# Side-chain swaps in a nanobody against an AbiEi antitoxin

Our starting design was a nanobody with no clearly defined seat on its target, a bacterial transcriptional regulator, the AbiEi antitoxin of a type IV toxin-antitoxin system. Every structure and every rise or fall in binding came from computation, and none was checked by experiment.

The target: MSHLAENIMSVAQALPEGGMLSPKEFLHLGSRAEINKTLSRLAQEGKLLRVSHGAYVRPHQGRFGVRPPSTESVLQGIEASCGETVVAHGAAEANALGLTTQVPIQEVFLTSGASRTLHFGSRCVALKHGSRWQLLLGKRPAGQVIRALAWLGPEAASAALKELHSRLPEAEWEAVCGARAALPSWMAKVVSEAMAHD

The starting nanobody: EVQLVESGGGLVQPGGSLRLSCAASGFTFSLYYMSWVRQAPGKGLEWIGEINPGGNTYYNPSLKSLVTISRDNSKNTLYLQMNSLRAEDTATYYCTARPTHYLFLDGAKDYWGQGTTVTVSS

Here is the predicted structure of the unmutated complex.
Amino acid sequence: MSHLAENIMSVAQALPEGGMLSPKEFLHLGSRAEINKTLSRLAQEGKLLRVSHGAYVRPHQGRFGVRPPSTESVLQGIEASCGETVVAHGAAEANALGLTTQVPIQEVFLTSGASRTLHFGSRCVALKHGSRWQLLLGKRPAGQVIRALAWLGPEAASAALKELHSRLPEAEWEAVCGARAALPSWMAKVVSEAMAHD
Amino acid sequence: EVQLVESGGGLVQPGGSLRLSCAASGFTFSLYYMSWVRQAPGKGLEWIGEINPGGNTYYNPSLKSLVTISRDNSKNTLYLQMNSLRAEDTATYYCTARPTHYLFLDGAKDYWGQGTTVTVSS
Repeated sequence: MSHLAENIMSVAQALPEGGMLSPKEFLHLGSRAEINKTLSRLAQEGKLLRVSHGAYVRPHQGRFGVRPPSTESVLQGIEASCGETVVAHGAAEANALGLTTQVPIQEVFLTSGASRTLHFGSRCVALKHGSRWQLLLGKRPAGQVIRALAWLGPEAASAALKELHSRLPEAEWEAVCGARAALPSWMAKVVSEAMAHD
Repeated sequence: EVQLVESGGGLVQPGGSLRLSCAASGFTFSLYYMSWVRQAPGKGLEWIGEINPGGNTYYNPSLKSLVTISRDNSKNTLYLQMNSLRAEDTATYYCTARPTHYLFLDGAKDYWGQGTTVTVSS
């Protein structure tokens, strides 16, 4: 293993499962071209997984051997290394809240970063750039509600929110209501109407 | 109860072929990433490959030419085809299941089978 490859793998081994690597982290060790070639070779050898252009992840290394990391770990790695907020897509949120019986097969997430597709092992995970209001409340139940309503759309959202109100903890309902100024006008109206019938 | 039950192991001559099966029950098989892992006597676990719900595969690069993973979602069954077997392929072979991210958040866990033993010997 070359000196550059040894340094790259040393950094990779210090990361948690799904930890992210990019060529920029190694510019002190060689040219961009040398680093890209070395990362590509390590991925071809199975020592790293290339998840998108210029992005590599550490495979899971544990008592059960080396395997592709979980989606959860890769998303955590993106949040930690890129400063992105990553949340579930509205279809998945609607399913988790019991508003649809559809179970999403394709894994789609919203991100504060650029839209892109990640490939690792047999997985294909889509990151779609989300609006600030979709990400505002993060992973908490109130955030799930906002994204689910966005997916359902204006015609279905009113009935869905009325159904959810009785099941939400009061703090989460208050968070949905408090977010109205950041929501699209149609959604703010739906929330306000649900409050008036409270 | 979740169960993964491997079968098809046994004694095989070098150069031979073998097809392992893994019968799954107790979970929604079609929503899981399925994998094969092996452990040779006195050695650590070696990941062989995985197959997503839609049938796309990814293999350990060192084993890619030697194995084929497939699944039949209608029968809740995972398969491992091994060809040109050698003595170093002697191992216990395990079937594993990993949930998609959404099922993981809903409390789904990784599952492991009991394993089936393959011995390659003349």

Residues were numbered sequentially along each chain, without an antibody scheme. Each candidate was made from the best nanobody so far, the parent sequence, and compared with it.

## Candidate 1

We began in the binder's CDR3 loop, with H to G at position 101. The histidine had no contacts we could trust. Computed binding stayed about level, and the parent sequence was kept. Removing the side chain left the placement just as uncertain.

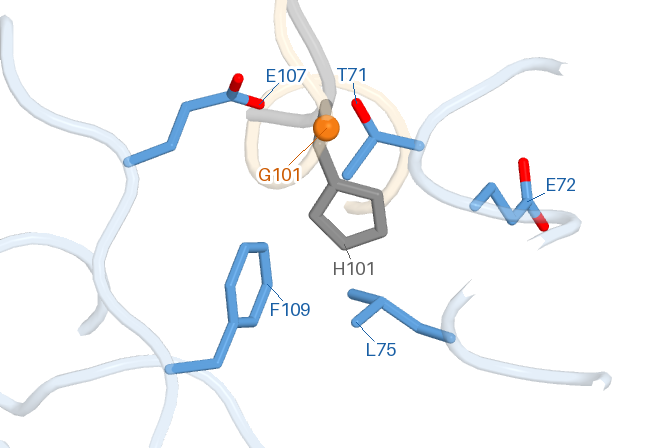
H (gray) to G (orange) at position 101 is shown with target T71, E72, L75, E107 and F109 (blue). The close-ups each come from a single predicted structure, whose polar contacts are dashed; a bond that most other predictions lack is treated as absent in the text.

## Candidate 2

Next came L to F at position 31, in CDR1, where the leucine's partners were likewise unknown. This candidate underperformed in silico and was dropped. Without a reliable complex, we could not say why the larger, aromatic side chain hurt.

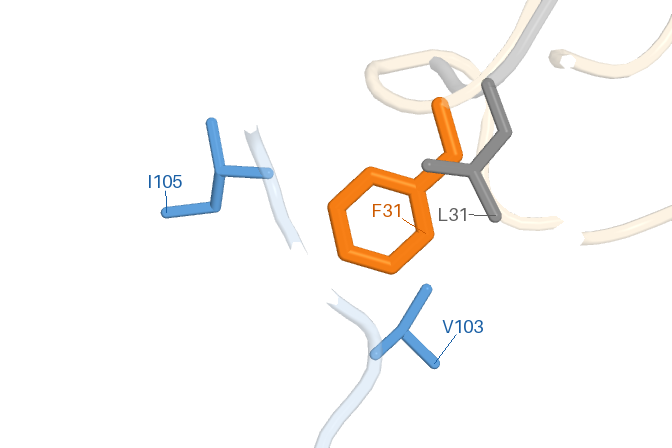
L to F at position 31 appears beside target V103 and I105.

## Candidate 3

Here L to F at position 31 was paired with N to D at position 52, in CDR2. Neither original residue had a definite partner. Predicted binding was weaker. The binder remained unplaced, and the added negative charge was never tested alone.

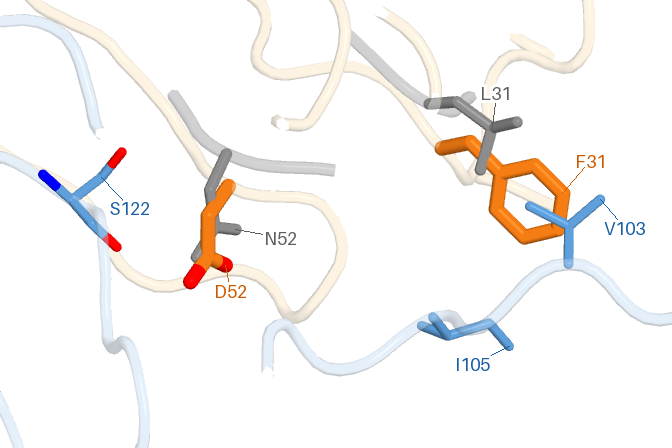
The swaps at positions 31 and 52 appear with target V103, I105 and S122.

## Candidate 4

Y to W at position 33 enlarged a CDR1 ring whose contacts were unresolved. The result was inferior by the score. The new model was also too uncertain to supply a reason.

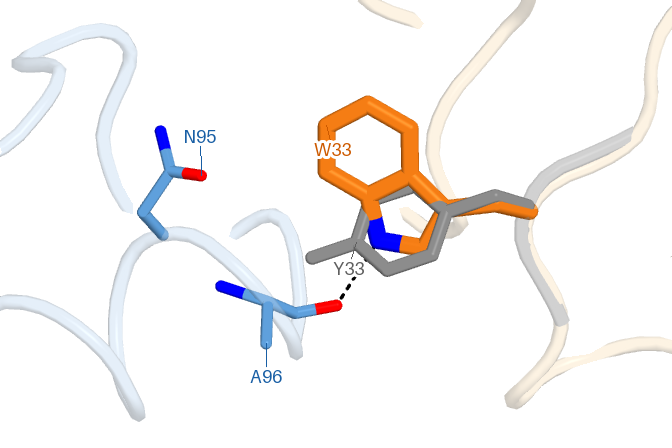
Y to W at position 33 appears near target N95 and A96, with the old binder laid onto the new pose.

## Candidate 5

In CDR2, Y to L at position 58 replaced another tyrosine with no established neighbors on the target. Computed binding went down, so the starting design stayed. The ring or its hydroxyl may have mattered, but no dependable pose showed how.

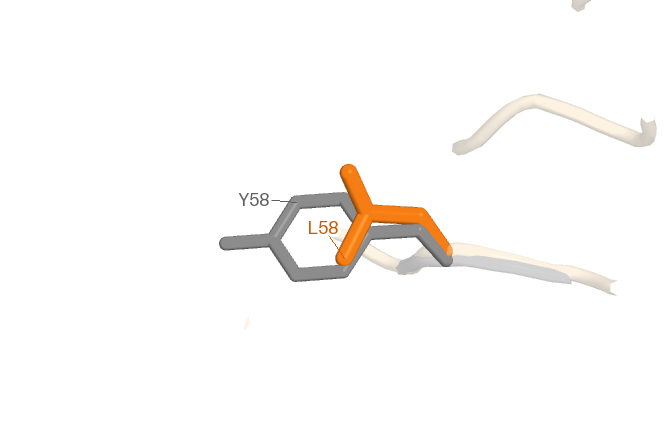
Y to L at position 58 is overlaid on the new pose, with no target residue near enough to draw.

## Candidate 6

Back in CDR3, D to Q at position 106 exchanged an acid of unknown contacts for a longer, neutral amide. Predicted binding was stronger, and this became the parent sequence.

Now we had an interface to read. Binder Q106 hydrogen-bonded to target N95 and rested against A96, both in a helix. Extra reach, loss of the charge, or both probably suited that patch.

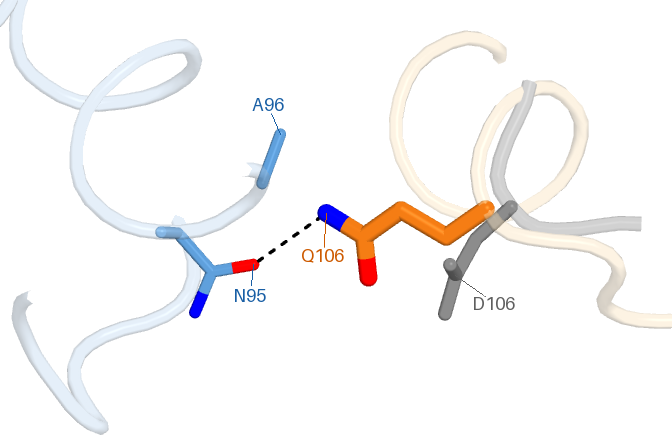
D to Q at position 106 is shown with target N95 and A96.

## Candidate 7

Then came H to P at position 101. The binder's histidine lay against target T71, E72 and F109, and its backbone hydrogen-bonded to E107. The swap was predicted to destabilize the complex severely, and was discarded.

The binder lost its defined placement. Proline lacks a backbone NH and restricts loop shape, so it plausibly disrupted the bond to target E107. Glycine, tolerated earlier in a different background, had retained that NH.

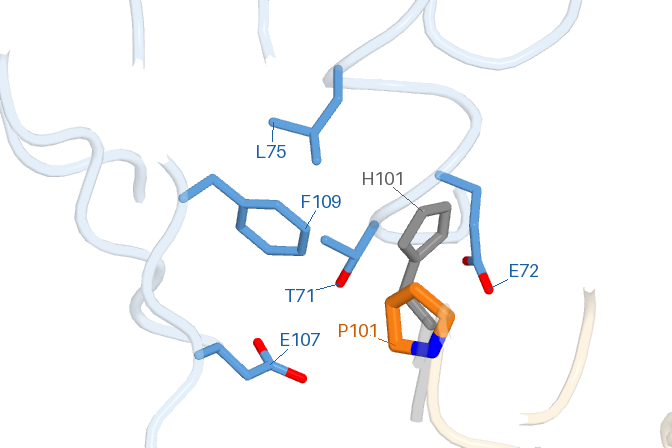
H to P at position 101 appears among target T71, E72, L75, E107 and F109.

## Candidate 8

R to E at position 98 reversed a charge in CDR3. The binder's arginine had pressed against target R67, positive beside positive. Computed binding went up sharply, and the swap was carried forward alongside Q106.

Binder E98 formed a salt bridge with R123 on a target strand. One swap had apparently both relieved a repulsion and added an attraction.

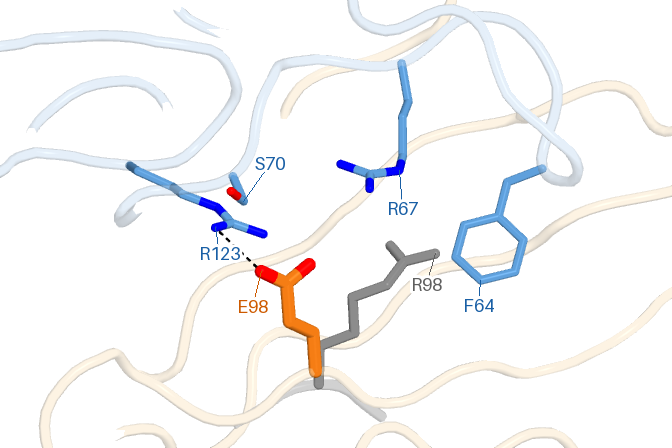
R to E at position 98 is drawn with target F64, R67, S70 and R123.

## Candidate 9

Two CDR3 neighbors changed together: T to L at position 100 and H to L at position 101. The threonine had touched target E107, while the histidine had met T71, E72, L75 and F109 and bonded to E107 through its backbone. The pair was far superior by the score and joined the parent sequence.

Binder L100 reached target I105 as well as E107, and L101 kept the histidine's contacts except L75. Binder Y33 settled against target E107. Binder Y102 left E107 and moved its hydrogen bond from the target backbone at V108 to P104, while binder E50 lost its bond to the backbone of target S122. Better hydrophobic packing was a likely cause, though neither leucine could be credited alone.

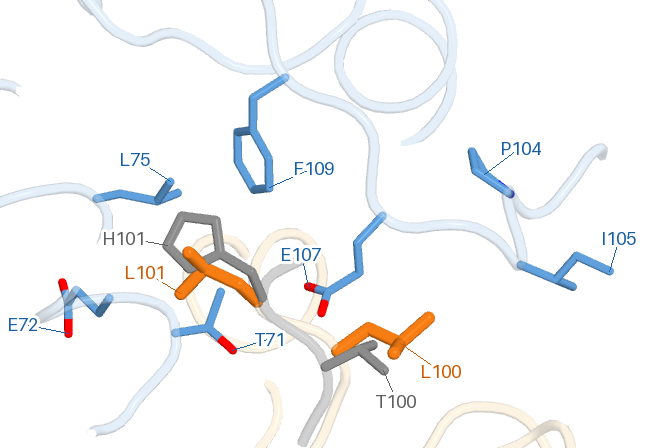
The swaps to L at positions 100 and 101 appear with target residues including T71, E72, I105, E107 and F109.

## Candidate 10

L to Y at position 105 altered a CDR3 leucine that only grazed target E72. Predicted binding was essentially unchanged, and leucine stayed. The tyrosine leaned on E72 and hydrogen-bonded to it, but that bond perhaps only repaid the cost of displacing water.

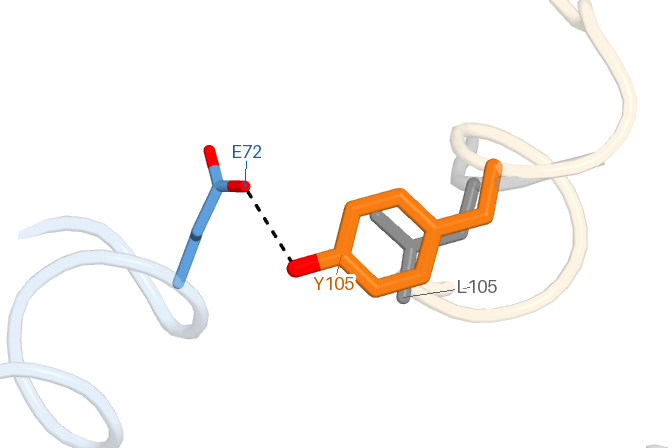
L to Y at position 105 is shown beside target E72.

## Candidate 11

This candidate combined N to S at position 56, in CDR2, with L to T at position 100. The asparagine had bonded to the backbone of target S122, and the leucine had covered I105 and E107. It underperformed badly in silico and was set aside.

Binder S56 scarcely reached S122, and T100 retained only E107. Binder Y102 returned to target E107 and V108, giving up its P104 bond, and binder E50 regained the S122 backbone. That reversal suggested that leucine at position 100 organized the local packing, although the shorter side chain at 56 may also have contributed.

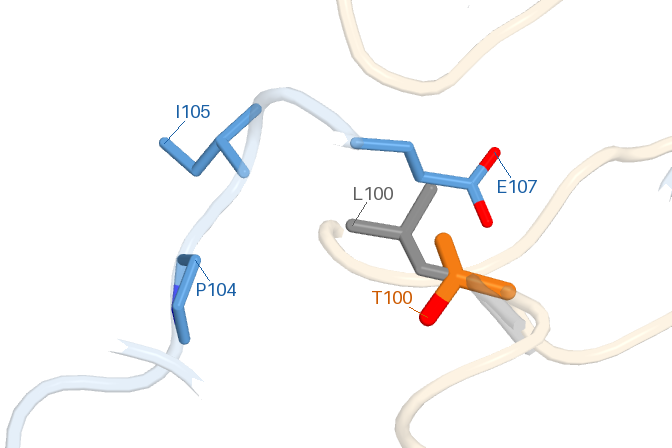
L to T at position 100 appears with target P104, I105 and E107.

## Candidate 12

N to S at position 52 shortened a CDR2 residue that sat against target S122 and bonded to its backbone. Computed binding hardly moved, and the parent sequence stood. The serine merely brushed S122, while binder E50 lost its packing there and N56 its hydrogen bond. These polar contacts therefore seemed to contribute little overall.

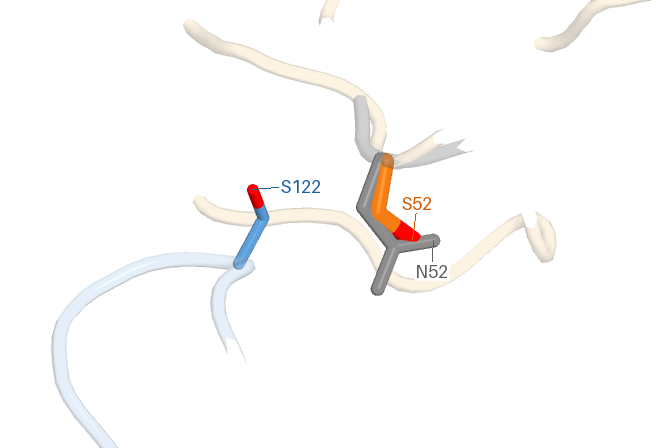
N to S at position 52 is drawn next to target S122.

## Candidate 13

In CDR3, L to I at position 100 came with Y to L at position 102. The leucine had contacted target I105 and E107; the tyrosine had lain on A92 and P104, bonding to the latter's backbone. Predicted binding was weaker, and neither swap was kept.

Binder I100 no longer reached I105, and L102 preserved the packing without the hydrogen bond. Either isoleucine's different branching or the missing tyrosine could have been responsible.

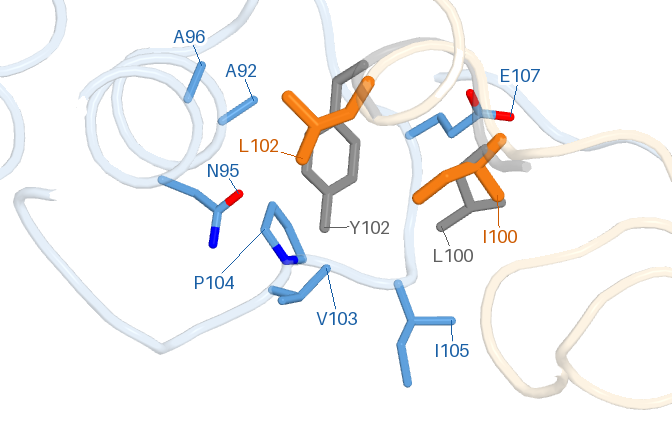
The swaps at positions 100 and 102 appear with target residues including A92, P104, I105 and E107.

## Candidate 14

L to F at position 105 revisited the binder's glancing contact with target E72. The candidate was about equal by the score and was not adopted. Its ring rested on E72, so added contact here seemed to bring little, with or without a hydroxyl.

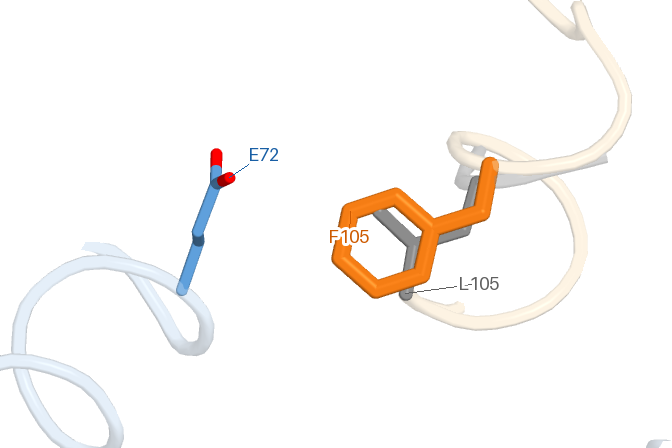
L to F at position 105 is shown with target E72.

## Candidate 15

Next were Y to N at position 58 and Y to F at position 102. Binder Y58 had spanned target loop residues P68, G121 and S122, while Y102 had touched A92 and P104 and bonded to the P104 backbone. Together the swaps were predicted to destabilize the complex, so both tyrosines stayed.

Binder N58 lost P68. F102 added contact with target V103 but had no hydroxyl for the P104 bond, and binder E50 picked up the S122 backbone. Either loss might have outweighed those gains.

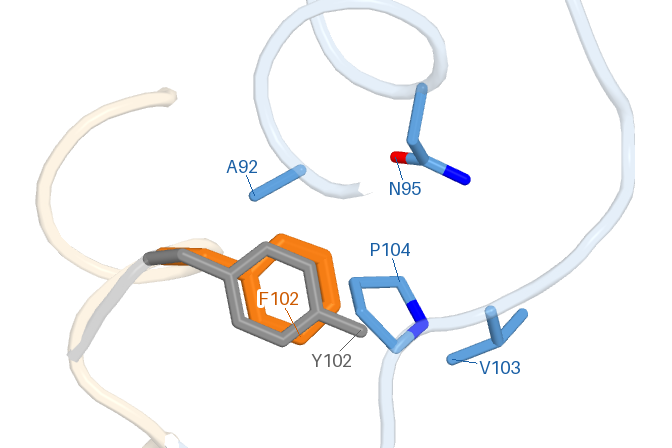
Y to F at position 102 appears among target A92, N95, V103 and P104.

## Candidate 16

Y to R at position 102 changed only the tyrosine that lay on target A92 and bonded to P104. Computed binding went down steeply, and the swap was rejected.

The arginine left both residues and only skimmed target E72, although binder E50 gained a bond to the S122 backbone. A flexible, charged side chain was probably a poor match for this largely nonpolar patch.

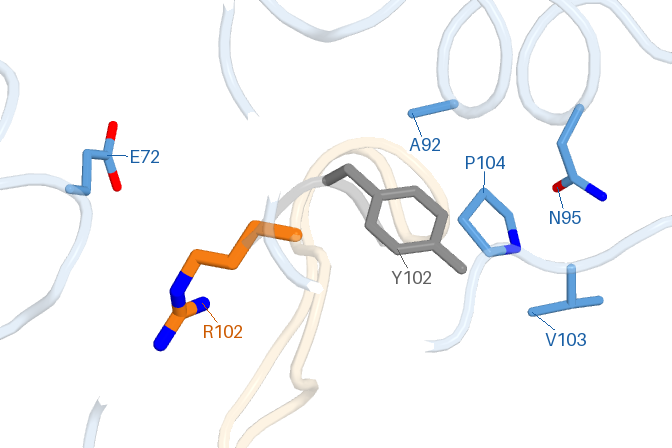
Y to R at position 102 is drawn with target E72, A92, N95, V103 and P104.

## Candidate 17

Y to D at position 33 was joined by F to A at position 104. The CDR1 tyrosine had hydrogen-bonded to target E107 and lain against it and R123; the CDR3 phenylalanine had only brushed E72. The pair was inferior by the score, leaving the parent sequence in place.

Binder D33 made a salt bridge with R123 but sat close to the negative E107, and A104 had no lasting contact. Binder E50 gained a salt bridge to target R67 and a bond to the S122 backbone, and binder N56 settled on S122. Repulsion and lost aromatic packing plausibly outweighed these additions, though the swaps were not separated.

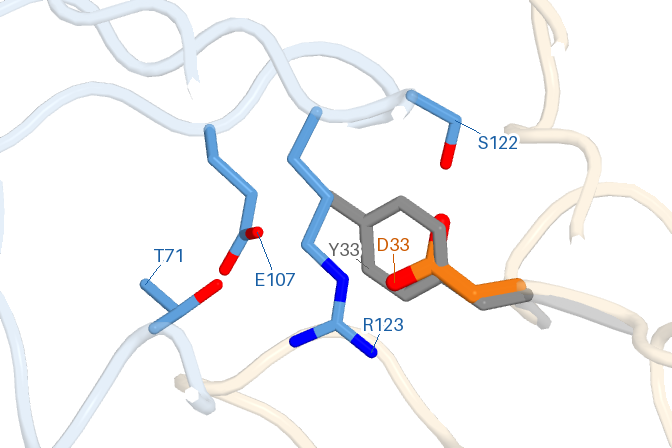
Y to D at position 33 appears with target T71, E107, S122 and R123.

## What the target wanted

The best design was candidate 9: EVQLVESGGGLVQPGGSLRLSCAASGFTFSLYYMSWVRQAPGKGLEWIGEINPGGNTYYNPSLKSLVTISRDNSKNTLYLQMNSLRAEDTATYYCTAEPLLYLFLQGAKDYWGQGTTVTVSS

It carried E98, L100, L101 and Q106, with a confidently modelled interface and far stronger predicted binding than the start.

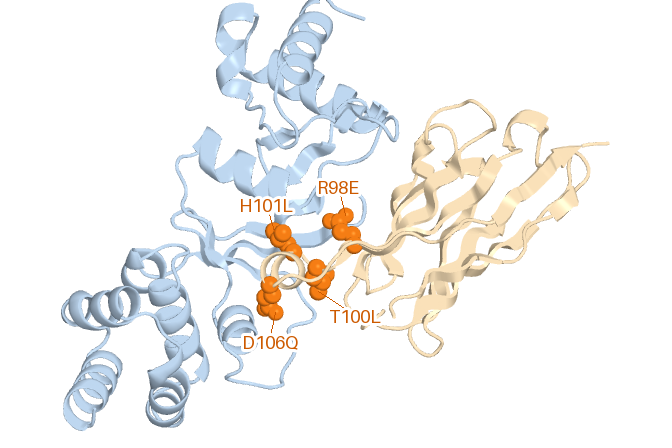
The whole complex shows the target in pale blue and the binder in pale orange, with side chains that differ from the start as orange spheres.

The predictions favored an acid at binder position 98, near target R67 and R123, and a neutral amide at 106 against N95 and A96. They favored leucines at 100 and 101 as a pair, covering target I105 and F109 while preserving the backbone bond to E107. At 102 they favored tyrosine, which offered both packing and a hydrogen bond at target P104.

Binder tyrosines 33 and 58 also appeared worth keeping, as did L31 against target V103 and I105. Framework L45, W47 and W112 met the target loop around F64 but were never varied. Binder positions 52 and 105 tolerated the single swaps tried.

The predictions argued against proline at 101, arginine at 102, and placing like charges together. Extra contacts alone were no guarantee of stronger computed binding.